The starting design was an antibody Fv modelled against a putative pterin-4-alpha-carbinolamine dehydratase from Pseudomonadota. It sat across a helix of the target and the loop that follows it. All structures and binding effects described here were predicted by computation, and none was measured in a laboratory.

Target sequence: MMDTPLTQRRCHELHGAPDHLTQARVMELIGQLHPDWKLGPHGDAIVREFRFKKFHEGMMFANAVAWVAERENHHPELRLRYNSCAVHFRTHSVGGLSENDFICAAKIDALLAG

Starting design: VH: QVQLQESGPGLVKPSETLSLTCTVSGFINSKDALHWVRQAPGKGLEWLGVIIRRTITYYNTPFTSRLTISVDTSKNQFSLKLSSVTAADTAVYYCARGRNFLIEHWGQGTLVTVSS VL: EIVLTQSPDFQSVTPKEKVTITCRASQSVIFALHWYQQKPDQSPKLLIKHTDVLMSGIPSRFSGSGSGTDFTLTINSLEAEDAATYYCQQGYSKQPTFGQGTKLEIK

Here is the predicted structure of the unmutated complex.
Amino acid sequence: MMDTPLTQRRCHELHGAPDHLTQARVMELIGQLHPDWKLGPHGDAIVREFRFKKFHEGMMFANAVAWVAERENHHPELRLRYNSCAVHFRTHSVGGLSENDFICAAKIDALLAG
Amino acid sequence: QVQLQESGPGLVKPSETLSLTCTVSGFINSKDALHWVRQAPGKGLEWLGVIIRRTITYYNTPFTSRLTISVDTSKNQFSLKLSSVTAADTAVYYCARGRNFLIEHWGQGTLVTVSS
Amino acid sequence: EIVLTQSPDFQSVTPKEKVTITCRASQSVIFALHWYQQKPDQSPKLLIKHTDVLMSGIPSRFSGSGSGTDFTLTINSLEAEDAATYYCQQGYSKQPTFGQGTKLEIK
């Protein structure tokens, strides 16, 4: 049975613990993202660092991420540096990762593909 | 059912380029991770590199100056080129398929001997 | 580079006994640890992905456990056909690595 591609899904309302993803599901979903996405050290977040030549490119990218986040009503932590932007997703209301983290990560991957 | 098969010369002279092709009997899709792994006689497995989603390459650090992995989706093939070979490059070479850095399916392997 | 160290390197085992193989990573790989079986003159075969997910067609006597840096492959009741070399592999970093292997032989 094949799931709908993450980029075609929409983030949904979360109801706490039932929306917390199992380890097996997290590993399946992270395999559907760009290989630069990594689990954080506690397995409760996903992170990808995006690199740019100039600061304004990172800032423009961060704004594009903000558009995705606002549309999906699911927001990352961003760490912007002079030639990089690290995007961190986690879902505090479930105490770890939810499907919304992966939906948003996949949509951010698509920003750079065109 | 997807199968992988390595092909190429079994004997390569020192200083020349080792060139192998892997034919995927199904379809190379946009989510495939296509790996090369080798095993020297009597030794363990050594990961060489991967091409992911047809375009993104990662190489094992010692091989970055000598190794090229490429894909030809029209032929359902991906290839390995390893330049400047020495006897230390004698091994069974496996092509493999998976997702990102998970290797799921392996070819049967082909022995490449580097000898003058 | 994330180094995977397996233990033991070699074990001679009586059929029907429980076998435990360990894999220790030099740094955390979270759950991105996979186990492969390689029989003599054959290609490796994926047994367990993501620490504990048993692949389709693999006998239920095989199981995996662990997290972070310490992982275990267990064969609950060894069969003669399980004589092989077993490798762990981390897929957490962009530089996947294999353990050195554990060879199981039947007494």

Residues are numbered sequentially along each chain, not by an antibody scheme, and the binder's are marked heavy or light. Heavy I52, I56, Y58, N100 and F101 clustered around target P35, while heavy R53, N100 and Y58 hydrogen-bonded to target Q32, L33 and D36, respectively. Light F31 and H50 rested on the helix at target M27, light I30 and Y92 met the loop at target L39, and light K94 formed a salt bridge with target D36. Each step mutated the working design, meaning the best one found up to that point.

The first step combined heavy R53N with light I30R and was predicted to be strongly deleterious. The original arginine had bonded to the backbone of target Q32, and the isoleucine had lain against target L39 and P41. The variant could not be placed reliably, so its contacts were unknown. A charge beside that nonpolar patch may have been costly, but neither mutation was tested alone.

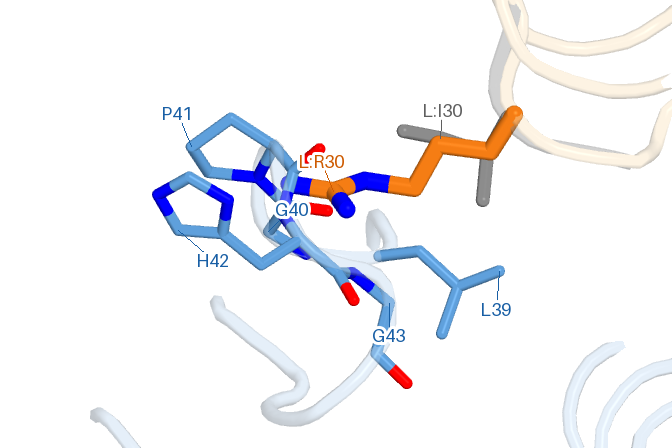
Light I30R is laid onto the earlier design's pose near target L39 and P41, with the old side chain gray, the new one orange and target residues blue. Here and below, any dashes link polar atoms that lie close in one sampled model; the description keeps to bonds found in a majority of the models.

Light I30V came next and was superior by the score, so it entered the working design. Valine, one carbon smaller, kept the packing against target L39 and P41, and heavy R53 gained a hydrogen bond to the backbone of target L33. The smaller branched side chain may have let the Fv settle more favorably on the loop.

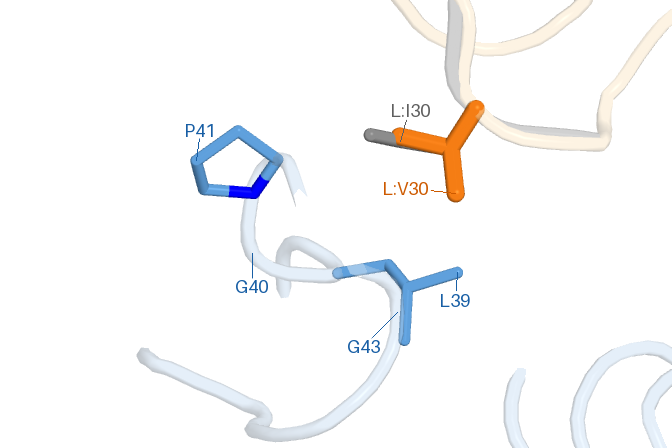
Light I30V is shown beside target L39, G40, P41 and G43.

Heavy R53Q was predicted to be neutral and was not retained. Glutamine gave up the backbone hydrogen bonds to target Q32 and L33 and only grazed the loop. Elsewhere, light K49 gained a salt bridge with target E28, which may have offset the loss.

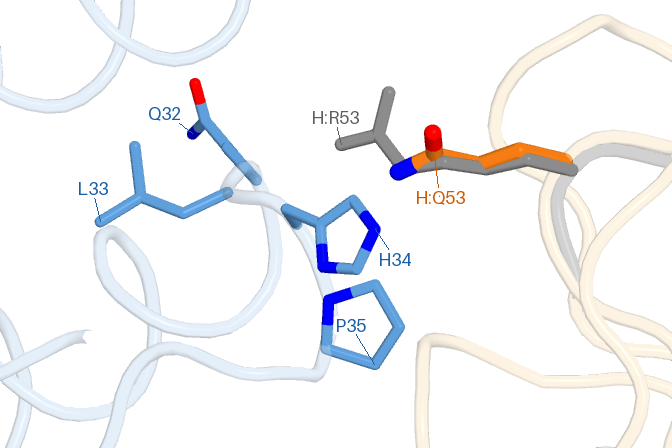
Heavy R53Q is shown with target Q32 through P35.

Light P96V left the score essentially unchanged, and proline stayed. Neither side chain at this CDR-L3 position made a lasting contact with the target.

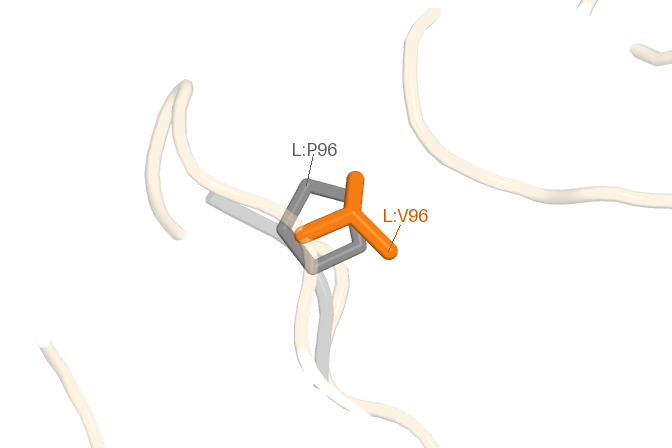
Light P96V is shown with no target residue close enough to draw.

The next step, heavy N100R, was predicted to be deleterious. Asparagine in this CDR-H3 position had bonded to the backbone of target L33 and leaned on P35. Arginine instead bonded to the backbone of target I30, H34, P35 and W37 and packed more widely, while heavy R53 lost its bond to target L33. The added contacts perhaps failed to repay the cost of confining a long, charged side chain.

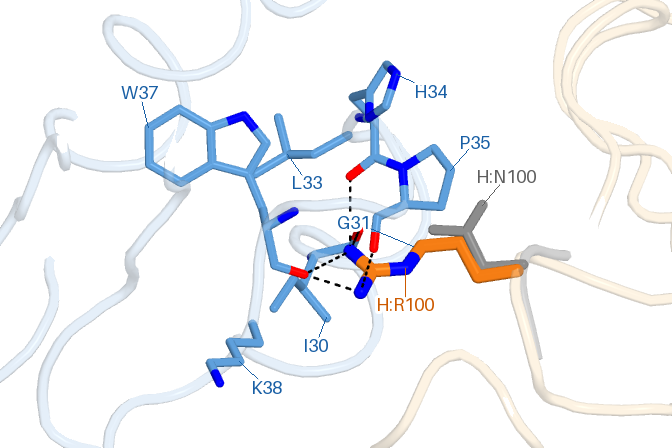
Heavy N100R is shown among target I30, G31, L33, H34, P35 and W37.

Heavy R53W together with light Y92M was inferior by the score. Tryptophan replaced arginine's backbone hydrogen bonds with packing against target L33 and H34. Methionine merely brushed target K38 and L39, where tyrosine had packed on both and bonded to the L39 backbone. Both chains thus lost polar anchors, although their shares of the penalty could not be separated.

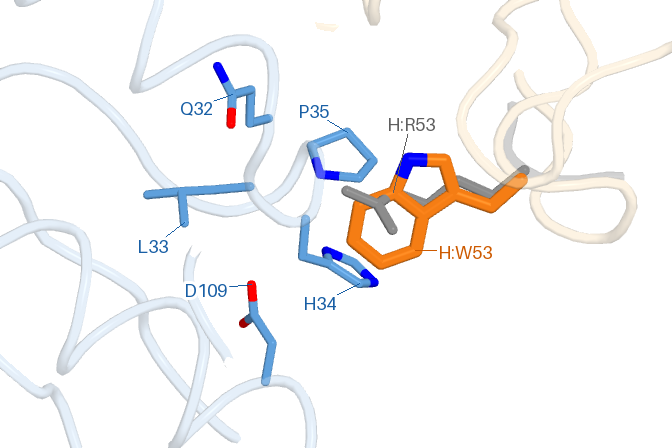
Heavy R53W is shown near target Q32 through P35 and D109.

Pairing heavy Y58H with light V30L gave a design far inferior by the score. Histidine made no stable contact, whereas tyrosine had touched target P35 and hydrogen-bonded to D36. Leucine kept target L39 but lost P41, and light Y92 lost its packing on target K38 and its bond to the L39 backbone. The modelled hold therefore loosened along much of the loop.

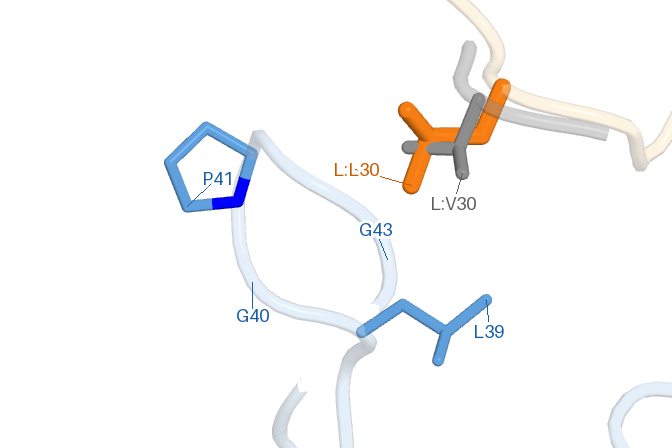
Light V30L is shown beside target L39, G40, P41 and G43.

On its own, heavy Y58W was predicted to be deleterious. Tryptophan still lay against target P35 but made no hydrogen bond to D36. As histidine had also lacked that bond, this CDR-H2 position appeared to need tyrosine's well-placed hydroxyl as well as an aromatic ring.

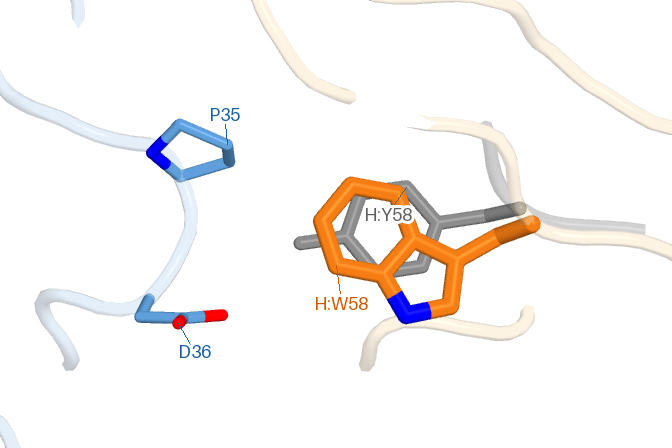
Heavy Y58W is shown with target P35 and D36.

Heavy T57L with light K94S was predicted to be beneficial, and both were carried forward. Heavy position 57 had no persistent target contact before or after. Serine surrendered lysine's packing and salt bridge with target D36 and only skimmed K38. The contacts did not explain the gain, but they showed that the salt bridge was dispensable in this combination.

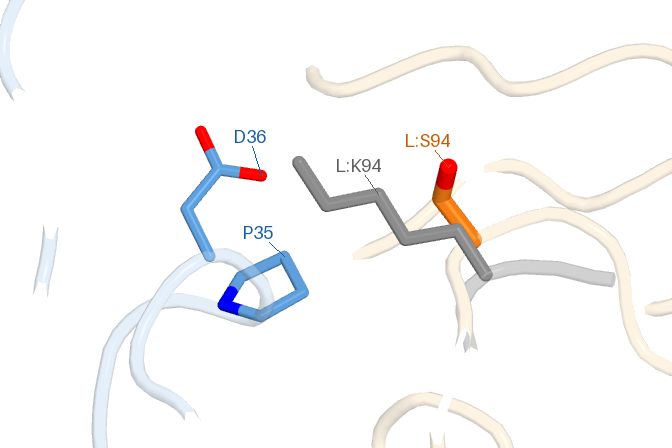
Light K94S is shown near target P35 and D36.

In CDR-H1, heavy I28L was predicted to be neutral and was set aside. It exchanged one hydrophobic isomer for another at a position where neither engaged the target steadily.

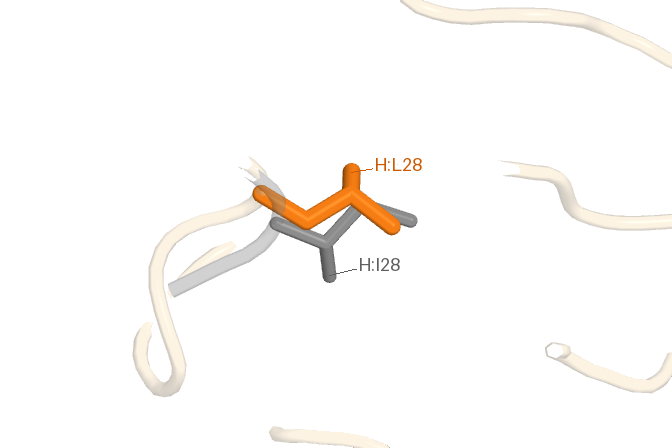
Heavy I28L is shown without target residues, none being near enough to draw.

Heavy N100W and light V30S, introduced together, were far inferior by the score. Asparagine had contacted target L33 and P35, and valine had covered target L39, but no dependable binding arrangement emerged for the variant. A bulky indole may have crowded the loop, and polar serine may have been a poor partner for the target's leucine.

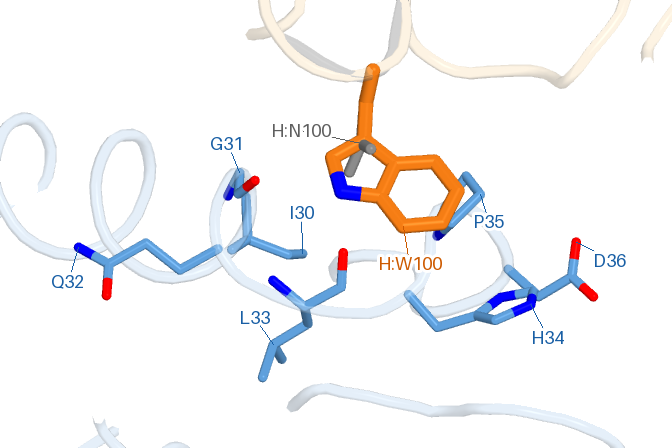
Heavy N100W is laid onto the earlier design's pose beside target I30 through D36.

The combination of heavy R53K and heavy N100Q was predicted to be deleterious. Lysine preserved the backbone bonds to target Q32 and L33, and glutamine kept asparagine's contacts while adding bonds to the backbone of target I30 and G31. However, heavy R99 came away from target G31, and light Y92 lost a backbone hydrogen bond to target K38. As with heavy N100R, a longer side chain may have gained local contacts at the expense of others.

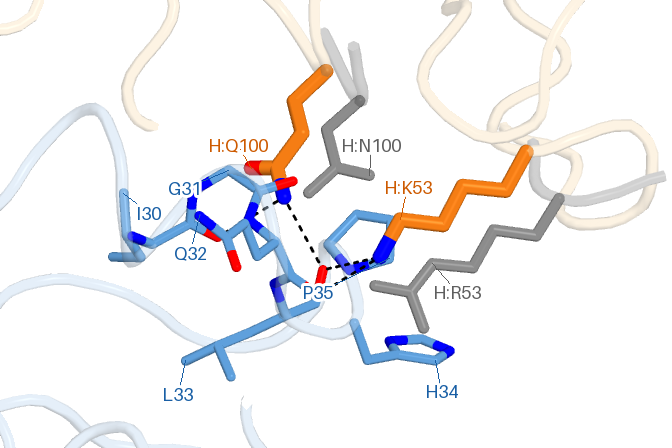
Heavy N100Q and heavy R53K are shown along target I30 through P35.

Light T51Q plus light D52Q was predicted to be neutral, leaving the working design as it was. Both CDR-L2 positions had been in marginal contact with target Q23. Light Q51 formed a hydrogen bond to it, while light Q52 remained peripheral. Such a bond at the edge of an interface may do little more than replace one to water.

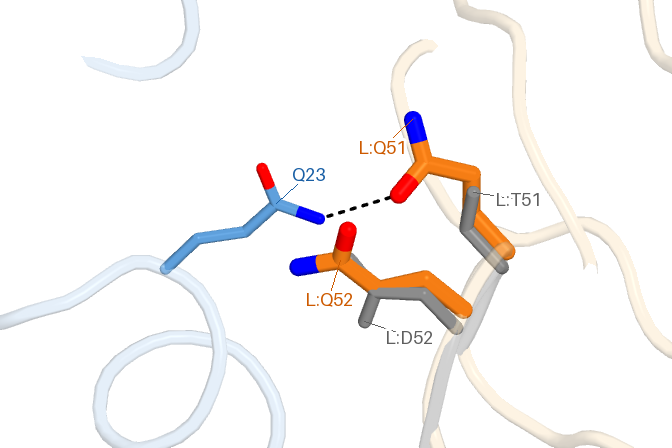
Light T51Q and light D52Q are shown with target Q23.

Heavy R99T with light F31W was superior by the score, and both joined the working design. Threonine maintained arginine's contact with target G31. Phenylalanine had by then been touching target Q23, M27 and L39; tryptophan kept these, reached V26 and G43, and hydrogen-bonded to Q23. Its larger ring and NH donor plausibly suited the surface between helix and loop, although the threonine may also have contributed.

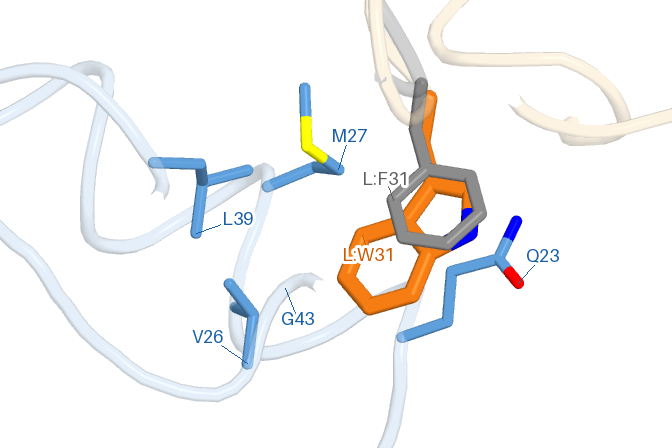
Light F31W is shown among target Q23, V26, M27, L39 and G43.

Heavy I56F with light H50Y was predicted to be strongly deleterious. Each new ring kept its predecessor's partners, target H34 and P35 for phenylalanine and target M27 for tyrosine. Yet heavy T99 lost target G31, and heavy N100 lost both its bond to target L33 and its packing on P35. The larger side chains may have propped CDR-H3 away from the surface.

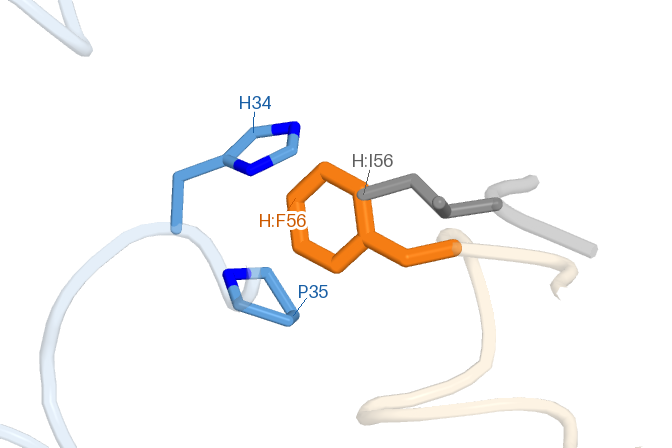
Heavy I56F is shown beside target H34 and P35.

The best design overall carried heavy T57L and R99T with light I30V, F31W and K94S. It was far superior to the starting design by the score, and its interface was predicted with confidence.

Final design: VH: QVQLQESGPGLVKPSETLSLTCTVSGFINSKDALHWVRQAPGKGLEWLGVIIRRTILYYNTPFTSRLTISVDTSKNQFSLKLSSVTAADTAVYYCARGTNFLIEHWGQGTLVTVSS VL: EIVLTQSPDFQSVTPKEKVTITCRASQSVVWALHWYQQKPDQSPKLLIKHTDVLMSGIPSRFSGSGSGTDFTLTINSLEAEDAATYYCQQGYSSQPTFGQGTKLEIK

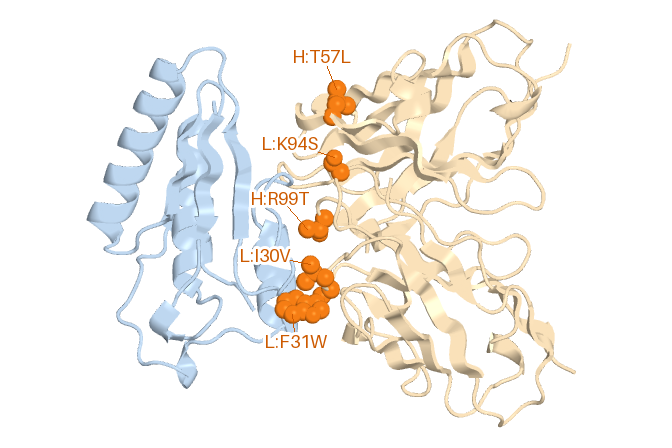
The whole final complex is shown with the target pale blue, the binder pale orange and the side chains that differ from the start as orange spheres.

Against this target, the predictions favored a snug cluster around target P35, built from heavy I52, I56, Y58, N100 and F101. Tyrosine at heavy 58 supplied the hydrogen bond to target D36, and compact asparagine at heavy 100 the bond to the target L33 backbone. Heavy R53 added further backbone bonds, although glutamine was tolerated there. On the light chain, the favored arrangement had a small, branched hydrophobic residue at position 30 against target L39 and P41, tryptophan at light 31 spanning helix and loop, and tyrosine at light 92 along target K38 and L39.

The predictions disfavored longer side chains at heavy 100 and replacement of heavy Y58. On the evidence of paired mutations only, they also argued against charged, polar or leucine side chains at light 30, and against enlarging heavy I56 and light H50 together. Extra hydrogen bonds were no guarantee of a predicted gain, particularly when existing contacts with the loop were lost in exchange.